Refining a nanobody against a winged helix-turn-helix regulator

The target was a winged helix-turn-helix transcriptional regulator from Campylobacterales.

Target sequence: MSEKLIRSCCEKGSVLDEVLASLPSYEQVNELAMILQALSDPTRLKIVLALQRYEMCVGEIANMLKASPSNTSHQLKILRMAKIVTYKKEAQMYFYRLASQKVKTLISDLIRMNNGK

Starting nanobody, numbered sequentially along the chain: QVQLVESGGGSVQAGGSLRLSCAASGSISRFNFMGWYRQAPGKQRELVAAIMSGGFTYYADFVKGRFTISRDNAKNTVYLQMNSLKPEDTAVYYCKAIKFGEDEDEEDYQYWGQGTQVTVSS

The two are predicted to dock like this:
Amino acid sequence: MSEKLIRSCCEKGSVLDEVLASLPSYEQVNELAMILQALSDPTRLKIVLALQRYEMCVGEIANMLKASPSNTSHQLKILRMAKIVTYKKEAQMYFYRLASQKVKTLISDLIRMNNGK
Amino acid sequence: QVQLVESGGGSVQAGGSLRLSCAASGSISRFNFMGWYRQAPGKQRELVAAIMSGGFTYYADFVKGRFTISRDNAKNTVYLQMNSLKPEDTAVYYCKAIKFGEDEDEEDYQYWGQGTQVTVSS
Repeated sequence: MSEKLIRSCCEKGSVLDEVLASLPSYEQVNELAMILQALSDPTRLKIVLALQRYEMCVGEIANMLKASPSNTSHQLKILRMAKIVTYKKEAQMYFYRLASQKVKTLISDLIRMNNGK
Repeated sequence: QVQLVESGGGSVQAGGSLRLSCAASGSISRFNFMGWYRQAPGKQRELVAAIMSGGFTYYADFVKGRFTISRDNAKNTVYLQMNSLKPEDTAVYYCKAIKFGEDEDEEDYQYWGQGTQVTVSS
């Protein structure tokens, strides 16, 4: 038996090796950070909350935000690059929506966290 | 399987009115998009009006306030009220409904009706 097991945060064989082996890749961590950054803005979060219920065109979203169509398109581009929103095209119409059911679930969980649910 | 059944077409004189209906049957209870296209002989099919599940409506420029689209979600039915009809409105009118896939990997499902003839005589 070793003379003494010293419990130290710097001791070799602590949880550090296990944690390092379990971390997502550098690229995965950066992707997660970009998603969080895209959602951290109140304007973009308002867009995401609206899209949770209905597909919306850029004009409708701009009206909701009381913003220009160009500013609104910029916000949507940030969300689309983070894979939070997507759009569907039919004829000359573009309709924005949340990109996946996983995104919808994430937003629902954030709402419940905020409301104590 | 989904089926779209149009009704309400027919012949009217210029200035008259018609009300088209398109009832969707089958396993899909709510479509993201429901709309009307038309095709005159020798022309390409063109969008006339559309309504989204959230109530957003679109009208082609040639409608100029003469048509009104609406939907009844409980009946899974879309309507096109056509007023002040012109001979240029003569065409086969087709109902289209789309269910978007839930994820990027899921296909959208698109359905067309068989069409209903609208004839407007001068």

All structures and binding outcomes described here were computed, not measured.

The first step, Phe56Leu + Asp103His, gave a predicted loss. In CDR2, Phe56 had rested against the target's Cys57, Glu60 and Phe95, whereas the smaller leucine reached Gly59 and Glu60. In CDR3, His103 still hydrogen bonded to target Gln101 but no longer lay against Ser100. Either mutation could have been responsible, and the starting nanobody remained the working design.

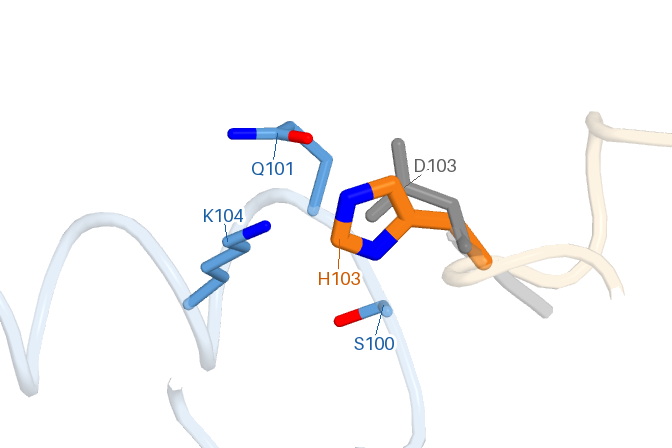
Asp103His near target Ser100, Gln101 and Lys104, with the old side chain gray, the new one orange and target residues blue. Only one of the repeated predictions is pictured each time, with dashes for its possible hydrogen bonds; the discussion ignores those that don't recur across predictions.

Glu102Asn, in CDR3, left predicted binding unchanged. The glutamate had formed a salt bridge with target Lys104, which the neutral asparagine only grazed. That charge pair apparently contributed little, as is common when water competes for both partners. The mutation was not kept.

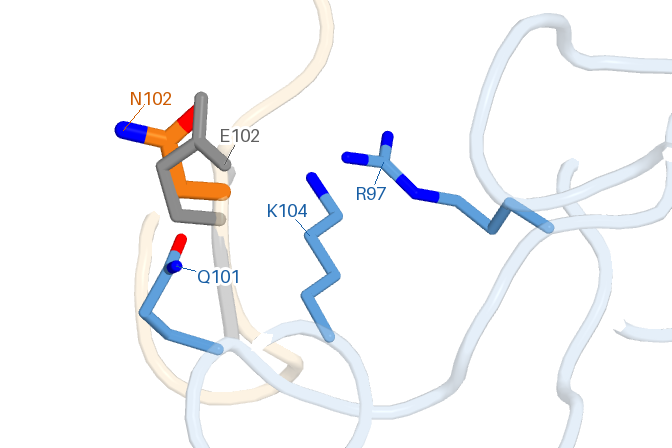
Glu102Asn beside target Arg97, Gln101 and Lys104.

Gly101Leu, one residue earlier, was computed to be neutral. The hydrogen bond to target Arg97 survived because it came from the binder's backbone, and the added side chain found no partner. Despite some rearranged contacts in CDR1 and CDR2, the working design stayed as it was.

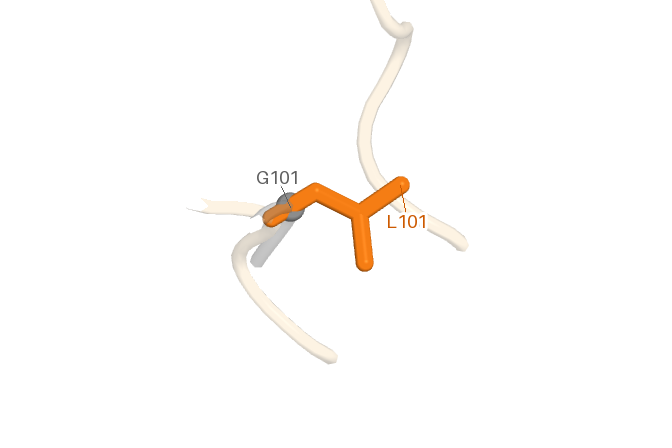
Gly101Leu, with no target residue close enough to be drawn.

With Glu104Asp, also in CDR3, predicted affinity held steady. Glutamate had merely brushed target Ala99, while the shorter aspartate hydrogen bonded to target Thr86 and paired its backbone with that of Ala99. These bonds may only have repaid the cost of shedding water, and the mutation was set aside.

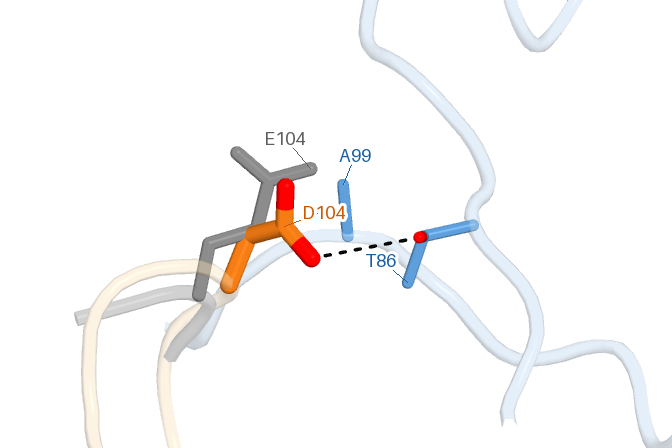
Glu104Asp with target Thr86 and Ala99.

Asn32Leu, in CDR1, reduced predicted binding and was discarded. Leucine touched the target's Glu55 and Phe95 but could not reproduce asparagine's hydrogen bond to Glu55. The nanobody also shifted, and its Asp103 let go of target Ser100 and Gln101. A purely hydrophobic side chain seemed poorly suited to this acidic neighbor.

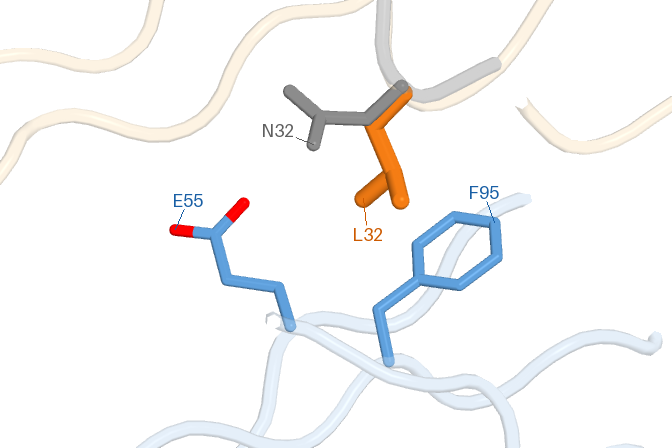
Asn32Leu next to target Glu55 and Phe95.

Phe56Tyr + Ile98Asn was computed to be unfavorable. Tyrosine kept the same target partners as phenylalanine, while CDR3 residue 98 exchanged nonpolar contact with target Glu90 for a hydrogen bond. Binder Tyr58 also stopped leaning on target Gln92. Losing the isoleucine's packing was a plausible cause, though it was not tested alone. Neither mutation was retained at this step.

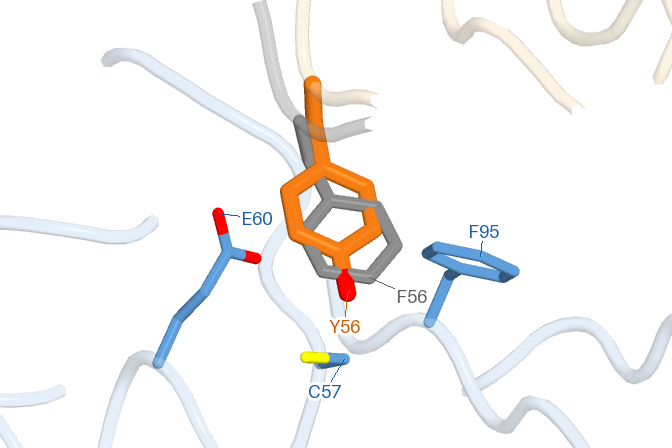
Phe56Tyr among target Cys57, Glu60 and Phe95.

Ala50Phe + Gly54Thr, both in CDR2, decreased predicted affinity and was dropped. The original small residues had scarcely reached the target. Phe50 now met its Ala91, Met93 and Phe95, and Thr54 touched target Tyr54 and hydrogen bonded to Glu60. However, the binder's Asn32, Leu47 and Phe56 each lost some packing, suggesting that the added bulk displaced existing contacts.

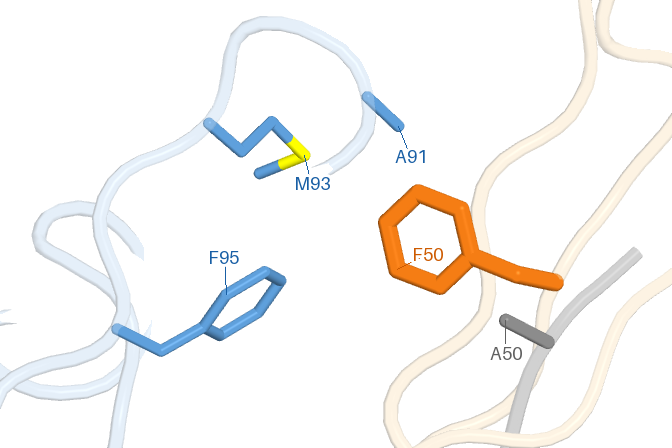
Ala50Phe with target Ala91, Met93 and Phe95.

Tyr58Gln + Glu104Phe produced a predicted loss. In CDR2, Tyr58 had lain against the target's Gln92 and Met93 and hydrogen bonded to Gln92; glutamine kept only the Met93 contact. Phe104 settled against target Ser100 as binder Asp103 left it. Removal of the ring at position 58 may have mattered, but the effects could not be separated, and both mutations were rejected.

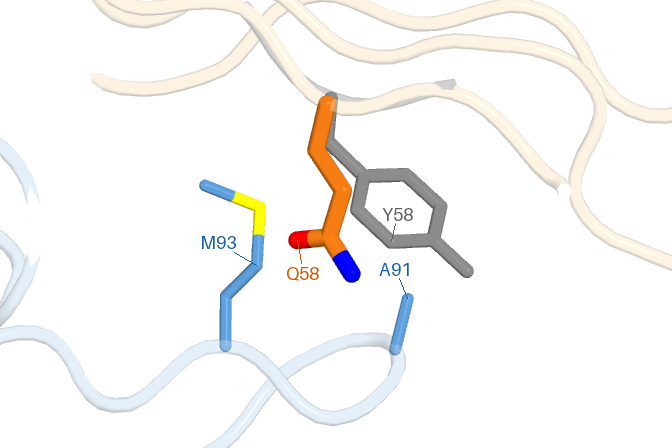
Tyr58Gln near target Ala91 and Met93.

Asn32Ile + Asp108Glu reduced predicted binding and was not adopted. Asn32 had hydrogen bonded to target Glu55, and Asp108 in CDR3 had formed a salt bridge with target Lys88. The mutant could not be placed reliably on the target, so its contacts offered no explanation.

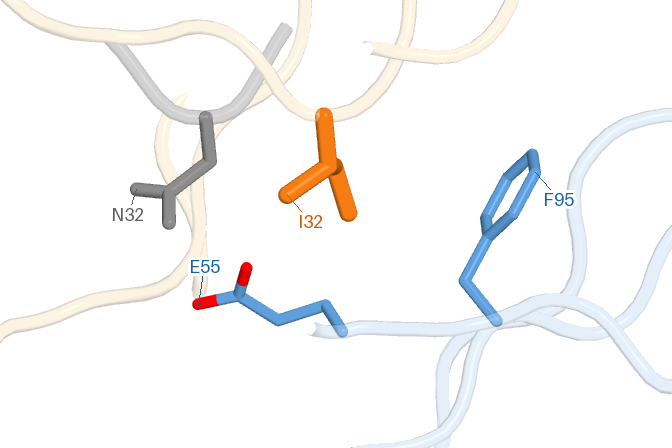
Asn32Ile with target Glu55 and Phe95.

For Tyr58Phe + Ile98Phe + Asp108Asn, predicted affinity decreased. Phe58 preserved the ring's packing but lacked the hydroxyl to bond with target Gln92. Residue 98 moved from target Glu90 to Lys88, and the uncharged Asn108 gave up the salt bridge to that lysine. Any of these changes could have contributed, and the starting sequence was still the working design.

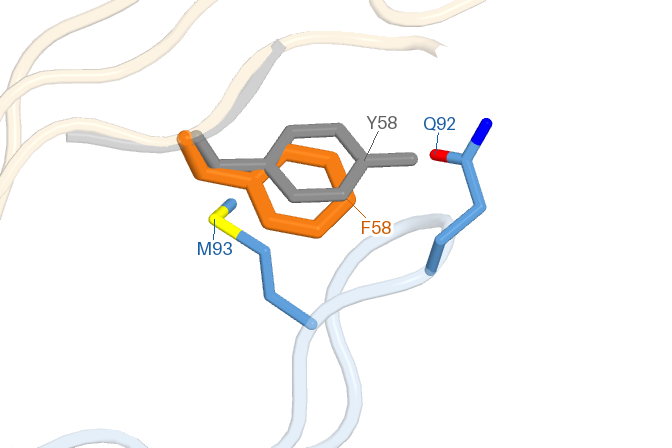
Tyr58Phe beside target Gln92 and Met93.

Phe100Leu + Glu104Asp made no appreciable difference to predicted binding. In CDR3, Phe100 had contacted the target's Glu55 and Lys88, while leucine contacted Lys88 and Phe95. Asp104 again bonded to target Thr86 and Ala99. Since Glu104Asp alone had been neutral, position 100 appeared to tolerate a nonaromatic hydrophobic residue. The pair was not carried forward.

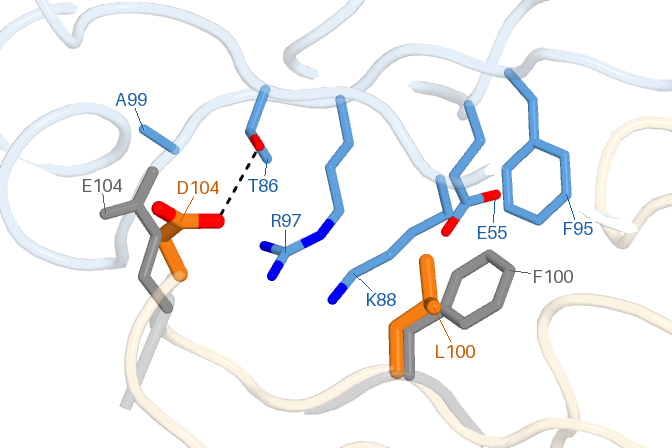
Phe100Leu + Glu104Asp with target Glu55, Thr86, Lys88, Phe95, Arg97 and Ala99.

Phe56Tyr + Gly101Ser gave a predicted gain and became the working design. Tyr56 kept the target's Cys57 and Glu60, left Phe95, and reached Gly59 and Asn63 on a helix, while binder Phe33 and Phe100 closed onto Phe95. Ser101 lost the backbone bond to target Arg97, binder Tyr58 lost its hydrogen bond, and binder Asn32 disengaged from target Glu55. Broader packing may have outweighed those losses, but neither mutation could be credited alone.

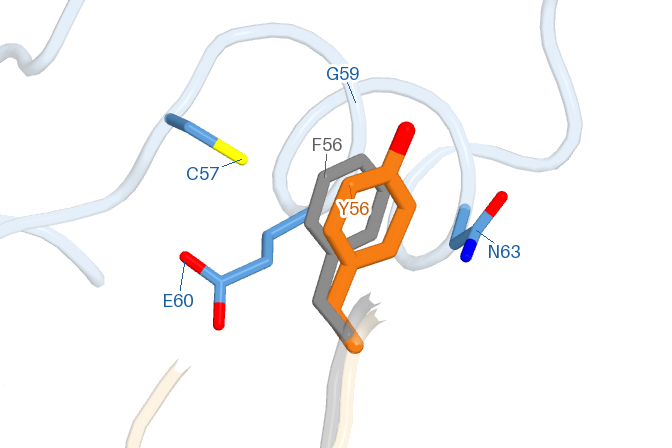
Phe56Tyr among target Cys57, Gly59, Glu60 and Asn63.

On this background, Asn32Lys improved predicted binding and was kept. Where asparagine no longer had a stable partner, lysine formed a salt bridge with target Glu60, hydrogen bonded to the backbone of Glu55 and lay along Phe95. Binder Ser101 also recovered the backbone bond to target Arg97. Leucine had reached Phe95 too, in the earlier background, so the benefit probably came from placing a positive charge among acidic residues.

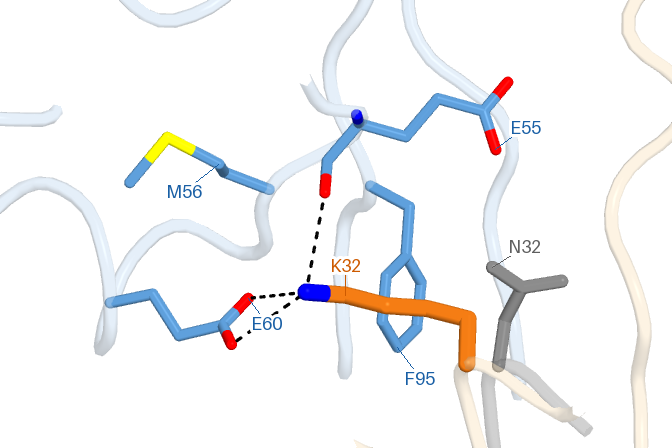
Asn32Lys with target Glu55, Met56, Glu60 and Phe95.

Lys32Arg + Met52Val + Gly54Arg was computed to be favorable, and all three mutations entered the working design. Arg32 stayed against target Phe95 and formed salt bridges with both Glu55 and Glu60. Replacing a glycine with no lasting contact, Arg54 paired with Glu60 and bonded to the Glu55 backbone. In CDR2, the shorter Val52 kept target Phe95 but released Glu60 and Met93, perhaps making room for the arginines. Closer charge matching was a likely explanation, although no mutation was isolated.

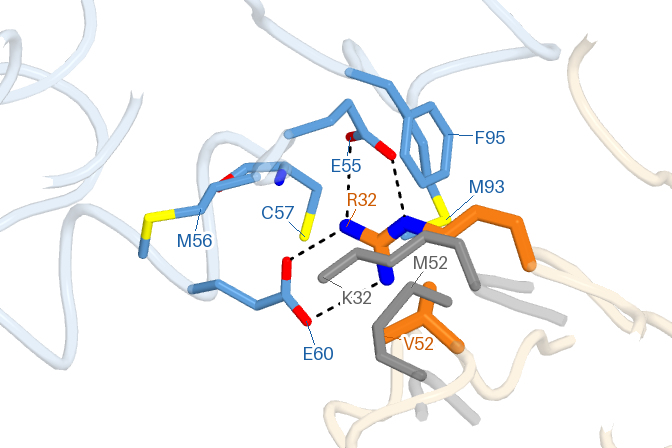
Lys32Arg + Met52Val near target Glu55, Glu60, Met93 and Phe95.

Tyr56Leu caused a large predicted loss and was rejected. Leucine retained the target's Gly59 and Glu60 but not Cys57 or Met93. The effect spread through the binder, as Arg54 lost its salt bridge and hydrogen bond and Arg32 came away from target Phe95. The flat ring seemed both to cover the target and to help position the arginines.

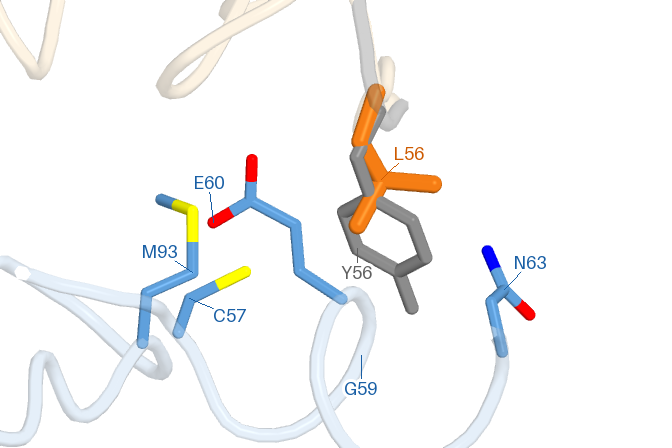
Tyr56Leu with target Cys57, Gly59, Glu60, Asn63 and Met93.

With Tyr56His + Tyr58Ala, predicted binding was reduced. The smaller histidine ring kept the target's Cys57 and Gly59 but lost Glu60 and Met93, and alanine kept Met93 but fell short of Gln92. New contacts from binder Leu47, Val52 and Arg54 evidently did not compensate, so both tyrosines stayed.

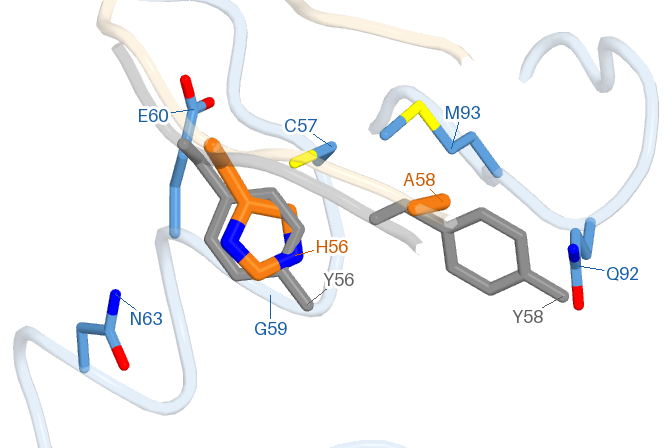
Tyr56His + Tyr58Ala near target Cys57, Gly59, Glu60, Gln92 and Met93.

The best design overall carried Asn32Arg + Met52Val + Gly54Arg + Phe56Tyr + Gly101Ser. It showed a large predicted gain over the starting nanobody, and its interface was modelled with confidence.

Final sequence: QVQLVESGGGSVQAGGSLRLSCAASGSISRFRFMGWYRQAPGKQRELVAAIVSRGYTYYADFVKGRFTISRDNAKNTVYLQMNSLKPEDTAVYYCKAIKFSEDEDEEDYQYWGQGTQVTVSS

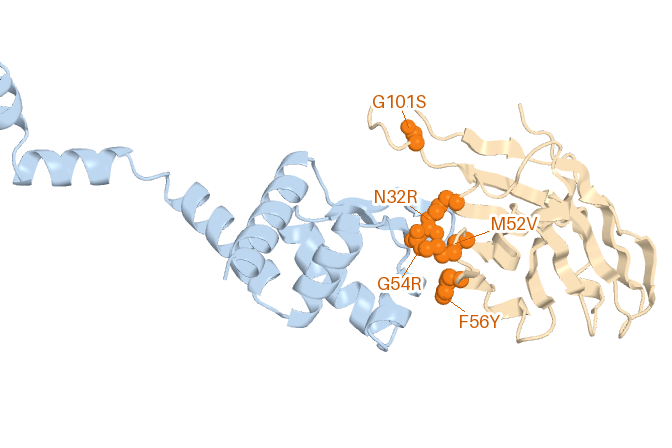
The whole final complex, with the target pale blue, the binder pale orange and side chains that differ from the start as orange spheres.

Against this target, the predictions favored long, positively charged side chains facing its Glu55 and Glu60, most clearly at binder position 32 and, as part of a combined change, at 54. They also favored tyrosines at binder positions 56 and 58, the first covering target Cys57, Gly59, Glu60 and Met93, and the second Gln92 and Met93. Hydrophobic binder residues at 33, 52 and 100 surrounded target Phe95. The binder's Tyr37, Lys96 and Ile98 held target Glu90 through a hydrogen bond, a salt bridge and packing, and its Asp108 paired with target Lys88, although none of these four was mutated alone.

The predictions disfavored a purely hydrophobic residue at binder position 32 and, above all, leucine at 56. Combinations that shrank residue 58, enlarged residue 50 or replaced Ile98 or Asp108 were also computed to be unfavorable. Single mutations at 101, 102 and 104 made little difference even when polar bonds were made or broken. What the predictions rewarded was matching the target's acidic patch while preserving the aromatic packing beside it.